The target is proteasome assembly chaperone 3 from Aculeata, or possibly one domain of it. The site is a patch of largely hydrophobic strands bordered by loops with aromatic and positively charged side chains. An 80-residue minibinder lays its second and fourth helices across it.

Target sequence: MTERSCGIVTNGHHTDIVLRPYSNRTLLIVTHFKKFGTLLMINRESSVNGYSSDVFTIKTLFGSDNNDIHVAARYIAQELNIEKPLLLSIALKDYNVKTLKSIVATVNQIKSW

Starting binder: MSEIKKIKEEIKKVKSEKIKELLEILMEVLSEDDDEELEDMVVDILDKSKKGKNKGFIDAIEKVLQKFFEKLMKAPRKDD

Nothing here is measured: every structure and every effect on binding comes from a computational prediction. Each mutant is built on the best design so far and compared with it.

## E62D/F68H

Binder E62 rests on target F62, and binder F68 on target L27. Briefly, what does E62D/F68H do to binding?

It impairs predicted binding, so the starting design stays. D62 touches target F36 and F62, while H68 leaves target L27 and only grazes target Y22. Losing hydrophobic cover over L27 may be costly, though either change could be responsible.

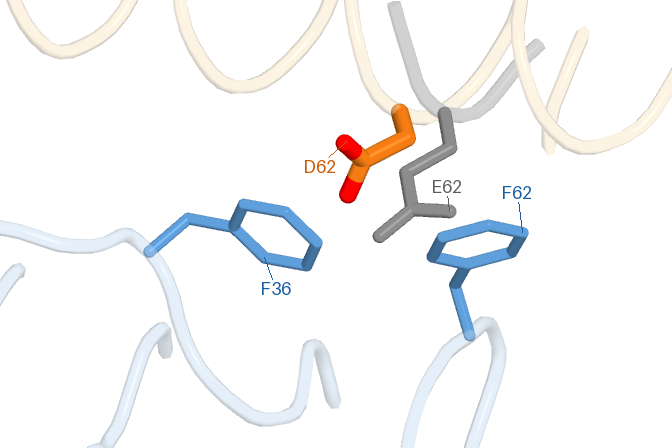
E62D beside target F36 and F62, with the old side chain gray, the new one orange and target residues blue. Here and below, any dashes link polar atoms that lie close in one sampled model; the discussion ignores those that don't recur across predictions.

## F69Y

Binder F69 sits among target I29, T31, K34, K35 and F36. In which direction does F69Y push binding?

Nowhere; predicted binding stays about level, and the change is set aside. Y69 keeps those neighbors except F36, and binder Q66 gains a hydrogen bond to that residue's backbone. This partly polar pocket seems to accept the added hydroxyl without rewarding it.

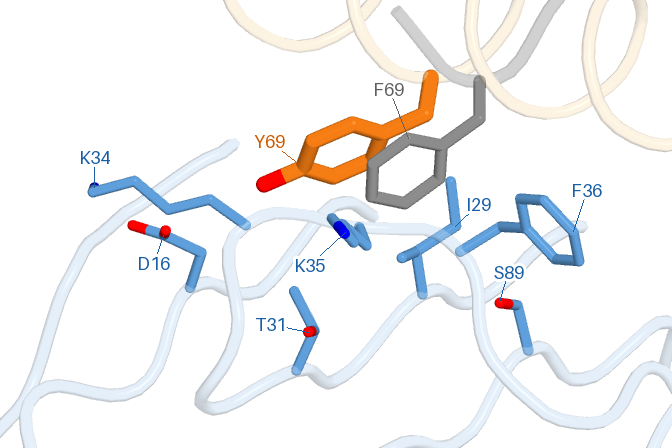
F69Y among target I29, T31, K34, K35 and F36.

## E21I/D33N

Binder E21 forms a salt bridge with target K59 and lies against target L61. Binder D33 pairs with target R20 and hydrogen-bonds to target Y22. What is the net effect of E21I/D33N?

A large loss in predicted binding, and the mutant is dropped. Its placement on the target is too uncertain to assign contacts. Both changes remove negative charge facing basic residues, which suggests that one or both salt bridges help position the binder.

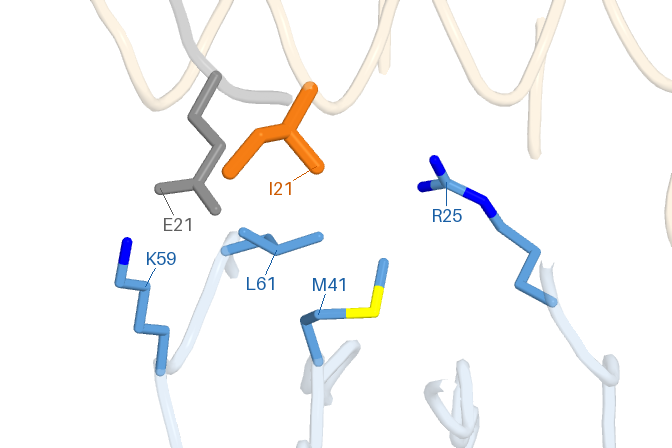
E21I with target R25, M41, K59 and L61.

## M1Q/P76I

Neither binder M1, at the chain's start, nor P76, in helix 4, touches the target consistently. Would M1Q/P76I be worth keeping?

Yes, modelled binding improves, and both changes carry forward. Q1 still has no lasting contact, but I76 settles against target E3, S5 and V18. Isoleucine offers hydrophobic bulk and suits a helix better than proline, making it the likelier contributor, although it is not tested alone.

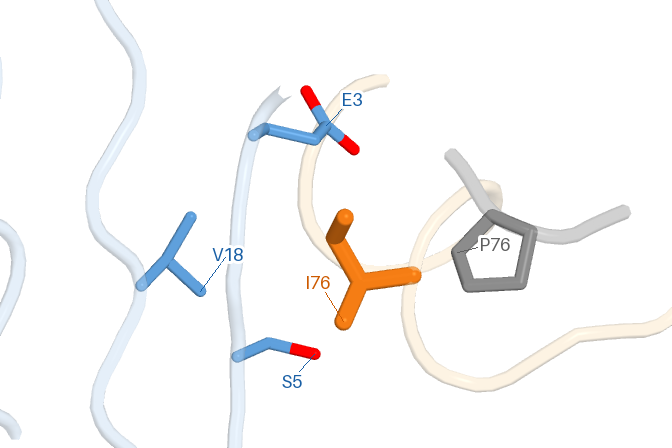
P76I beside target E3, S5 and V18.

## E28V/F69Y

Binder E28, in helix 2, forms a salt bridge with target R25, while binder F69 fills the pocket by target I29 and F36. Does E28V/F69Y improve affinity?

No, predicted affinity drops, and the pair is rejected. V28 merely brushes target N24, whereas Y69 keeps the ring's contacts. Since F69Y alone was neutral earlier, the broken salt bridge is the probable cause.

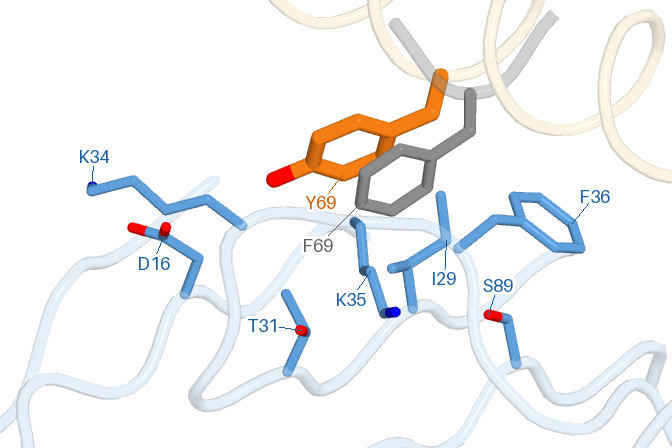
F69Y with target I29, T31, K34, K35 and F36.

## E62S/F69Y

Binder E62 now lies against target F36 and F62, and binder F69 occupies its usual pocket. True or false: E62S/F69Y binds less tightly than the best design so far?

False; computed binding is roughly equal, and neither change is kept. S62 touches only target F62, Y69 retains the pocket, and binder Q66 hydrogen-bonds to the backbone of target F36. Position 62 apparently needs neither glutamate's length nor its charge.

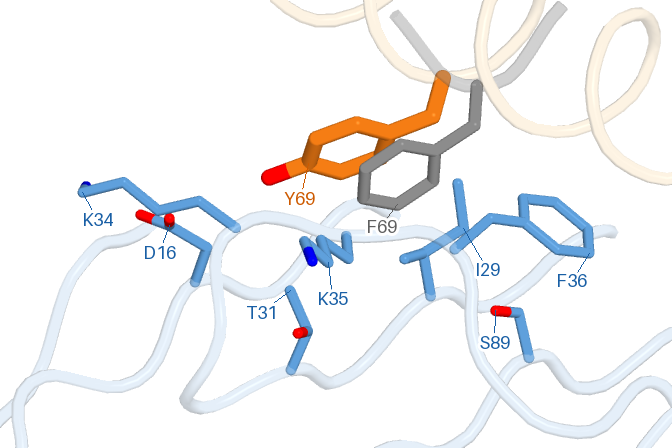
F69Y near target I29, T31 and K34 through F36.

## M73K

Binder M73, in helix 4, covers target D16 and V18. In short, how does M73K affect binding?

It weakens predicted binding, so methionine stays. K73 gives up both partners and only skims target K34, forming no salt bridge with target D16. A charged tip probably suits the hydrophobic valine and the nearby lysine poorly.

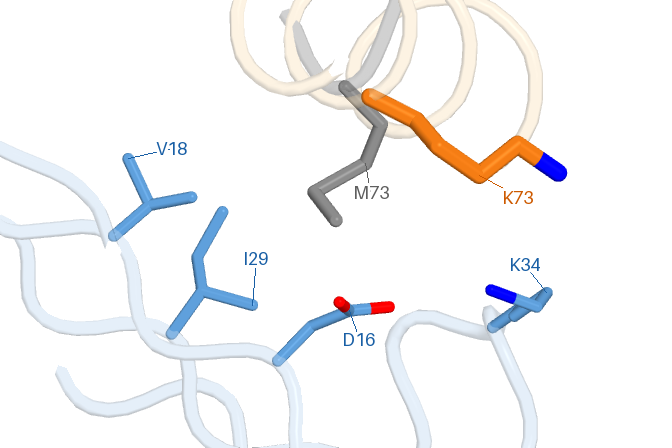
M73K with target D16, V18, I29 and K34.

## E62D/Q66A

Binder E62 contacts target F36 and F62. Binder Q66 also leans on F36 and hydrogen-bonds to the backbone of target K34. Which way does E62D/Q66A move binding?

Downward in the prediction, and the mutant is discarded. D62 retains only target F62, and A66 has no stable contact. Alanine's side chain cannot make the hydrogen bond, a plausible cost, but E62D also appears in an earlier weaker mutant and may contribute.

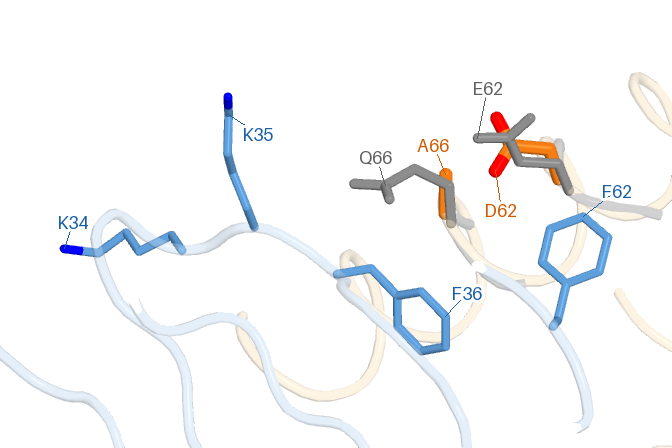
E62D/Q66A beside target K34, K35, F36 and F62.

## Q66W/R77K

Binder Q66 engages target K34 and F36, while binder R77 forms a salt bridge with target D16, close to K34's positive charge. What is the net result of Q66W/R77K?

Essentially none for modelled binding, so the pair is passed over. W66 spreads across target K34, K35 and F36 without the hydrogen bond. K77 loses the salt bridge and remains near K34. Broader packing may offset the lost polar contacts.

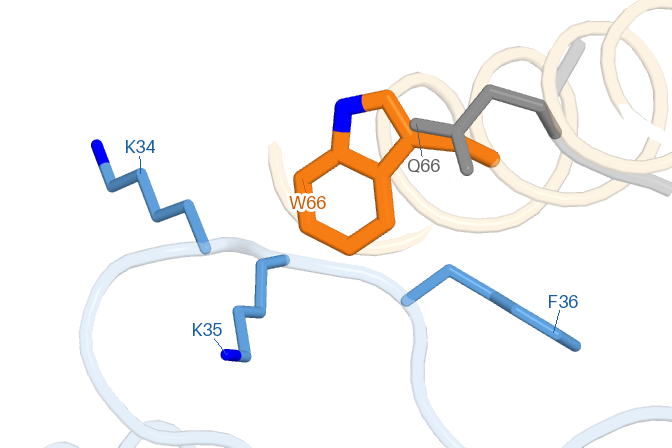
Q66W beside target K34, K35 and F36.

## V29M/F69Y

Binder V29, in helix 2, touches target Y22, and binder F69 nestles between target I29, T31 and the K34–F36 loop. If adopted, would V29M/F69Y be worth keeping?

Yes, predicted binding improves, making this the best design so far. M29 reaches beyond target Y22 to target F36 and L87 and makes a backbone hydrogen bond with Y22. Y69 keeps the same pocket. Methionine's reach is a plausible reason, since F69Y was neutral alone, but the changes may cooperate.

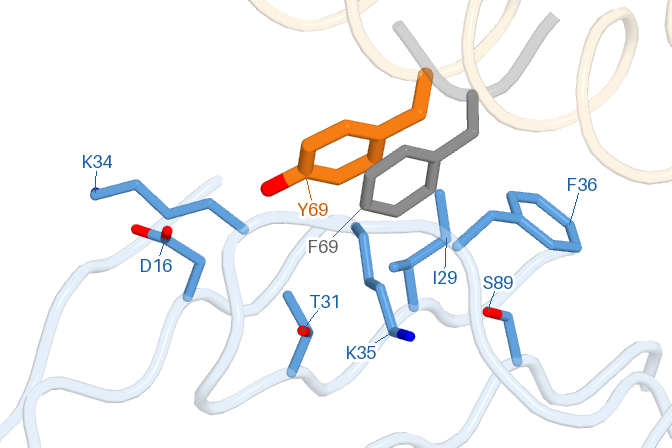
F69Y amid target I29, T31, K34, K35 and F36.

## E28Y/M29F

Binder E28 pairs with target R25, and binder M29 spans target Y22, F36 and L87. Could you tell me whether E28Y/M29F improves affinity?

No, predicted affinity falls sharply, and neither change survives. Y28 trades the salt bridge for contact with target Y22 and N24 and a hydrogen bond to target S23. F29 loses target F36 and the backbone hydrogen bond. The missing charge and the adjacent bulky rings may both hurt.

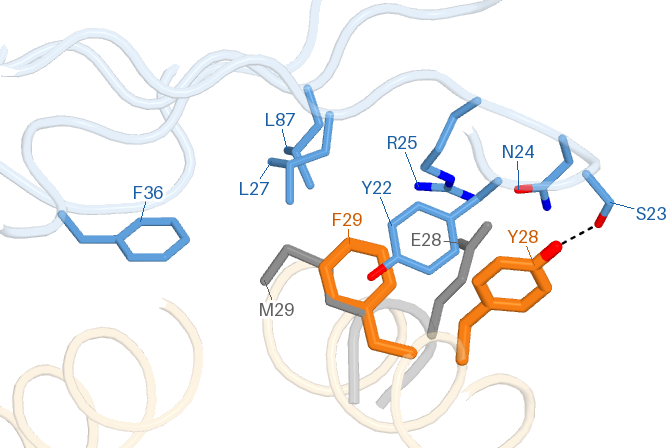
E28Y/M29F with target Y22, S23, N24, R25, F36 and L87.

## E28D/M29I

Again binder E28 faces target R25, and binder M29 meets target Y22, F36 and L87. True or false: E28D/M29I binds less tightly than the best design so far?

False; predicted binding is much the same, and E28 and M29 stay. D28 preserves the salt bridge, while binder I29 touches only target Y22. Charge seems to matter more than length at 28, and methionine's extra reach appears dispensable here.

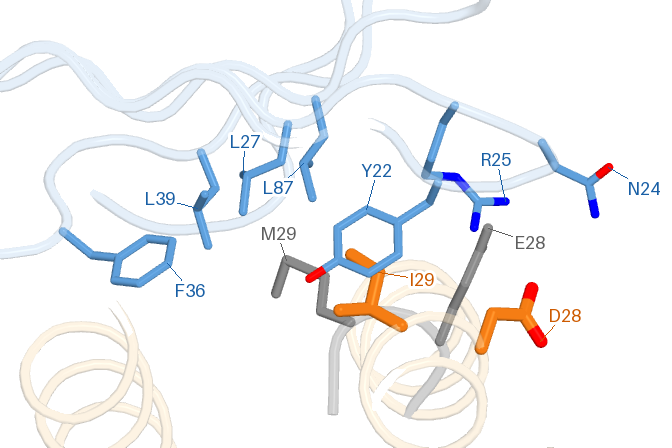
E28D/M29I with target Y22, R25, F36 and L87.

## L65F/I76Q

Binder L65 sits against target F36 and F62, and binder I76 against target E3, S5 and V18. Briefly, what does L65F/I76Q mean for binding?

Computed binding is impaired, so the pair is dropped. F65 adds target L39, and Q76 hydrogen-bonds to target E3 and S5 but leaves V18. Binder E21 and I58 also lose packing. The larger ring may displace neighbors, or glutamine may poorly replace a hydrophobic contact.

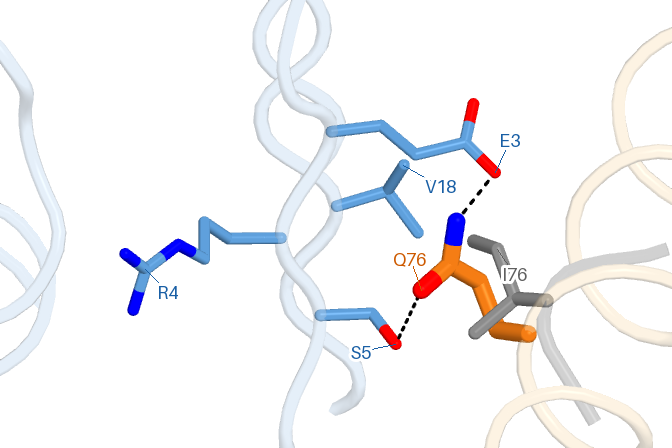
I76Q beside target E3, R4, S5 and V18.

## I19H

Binder I19, in helix 2, touches target F62 in the starting design but now has no regular partner. In which direction does I19H push binding?

Upward, according to the prediction, and the change carries forward. H19 has no regular target partner either, so the contacts do not explain the gain.

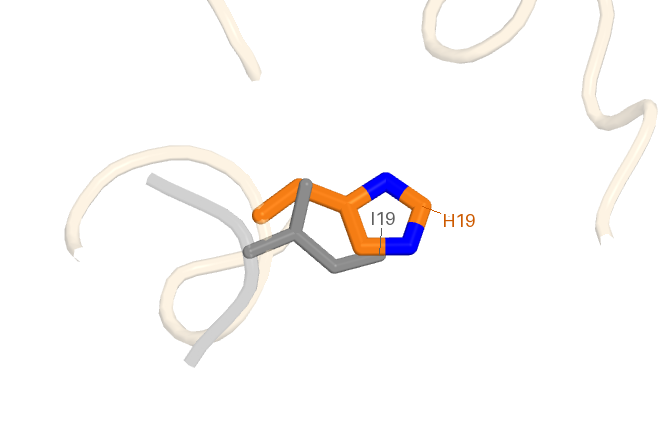
I19H, with no target residue close enough to be drawn.

## E28Y/F68D

Binder E28 holds its salt bridge to target R25, and binder F68 covers target L27 and F36. What is the net effect of E28Y/F68D?

A large loss in modelled binding, and the mutant is rejected. Y28 touches target R25 without pairing charges and hydrogen-bonds to target N24. D68 exchanges its hydrophobic contacts for a salt bridge with target R20, and binder M29 loses its backbone hydrogen bonds to the target. The new polar contacts apparently cannot repay these losses.

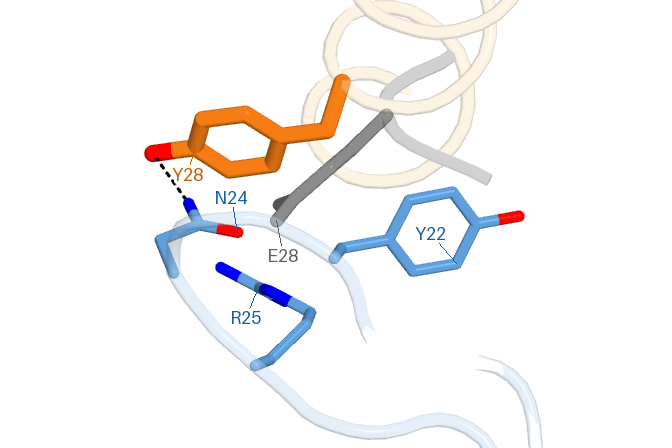
E28Y beside target Y22, N24 and R25.

## E3K/I58Q

Binder E3, in helix 1, makes no lasting target contact, while binder I58, in helix 4, rests on target F62. Would E3K/I58Q be worth adopting?

Not especially; predicted binding barely moves, so it is left out. K3 finds no partner, and Q58 still meets target F62, suggesting that this contact tolerates a polar side chain.

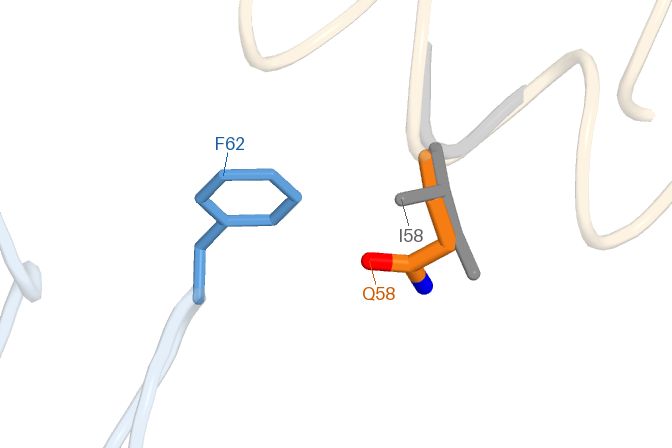
I58Q beside target F62.

## I58Q/A75S

Binder I58 leans on target F62, and binder A75, farther along helix 4, has no consistent partner. Does I58Q/A75S improve affinity?

No, expected affinity is steady, and neither change is kept. Q58 maintains its contact and S75 gains none. Binder Q66 loses its hydrogen bond to the backbone of target K34, so that bond seems dispensable here.

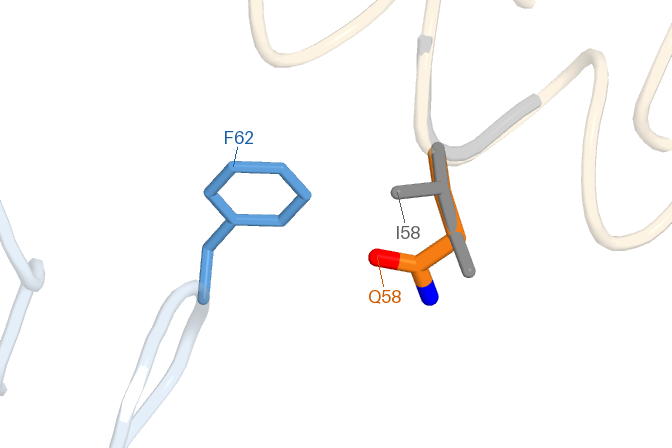
I58Q with target F62.

## What the target wants

The best design overall carries M1Q/I19H/V29M/F69Y/P76I. It is predicted to bind far better than the start, with a confidently modelled interface.

Final binder: QSEIKKIKEEIKKVKSEKHKELLEILMEMLSEDDDEELEDMVVDILDKSKKGKNKGFIDAIEKVLQKFYEKLMKAIRKDD

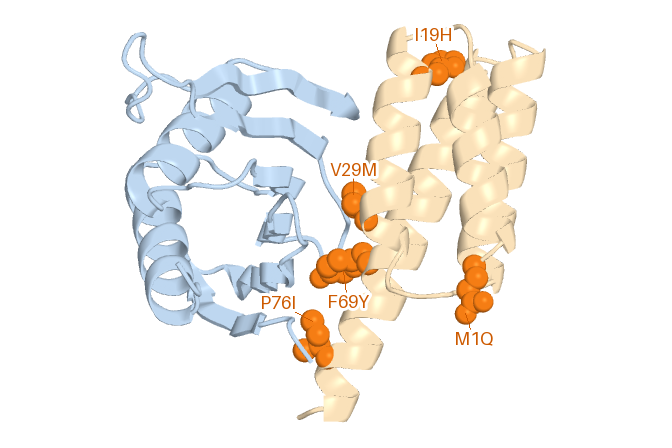
The final complex, with the target pale blue, the binder pale orange and side chains that differ from the start as orange spheres.

The predictions favor a hydrophobic center. Binder L22, I25 and L65 cover target F36, M41, L61, F62 and L87. Around them, the preferred binder residues are methionine or isoleucine at 29, phenylalanine at 68, phenylalanine or tyrosine at 69, and methionine at 73 and isoleucine at 76 over target V18.

They also favor acids facing the basic rim: binder E21 toward target K59, glutamate or aspartate at 28 toward target R25, and binder D33 toward target R20. Binder position 58 tolerates glutamine, 62 serine and 66 tryptophan, while histidine is preferred at 19 for unclear reasons.

The predictions disfavor removing those rim acids, putting polar or charged side chains at 68, 73 or 76, and shortening 62 and 66 together. Most of these lessons come from paired changes, so the role of each single position remains an inference.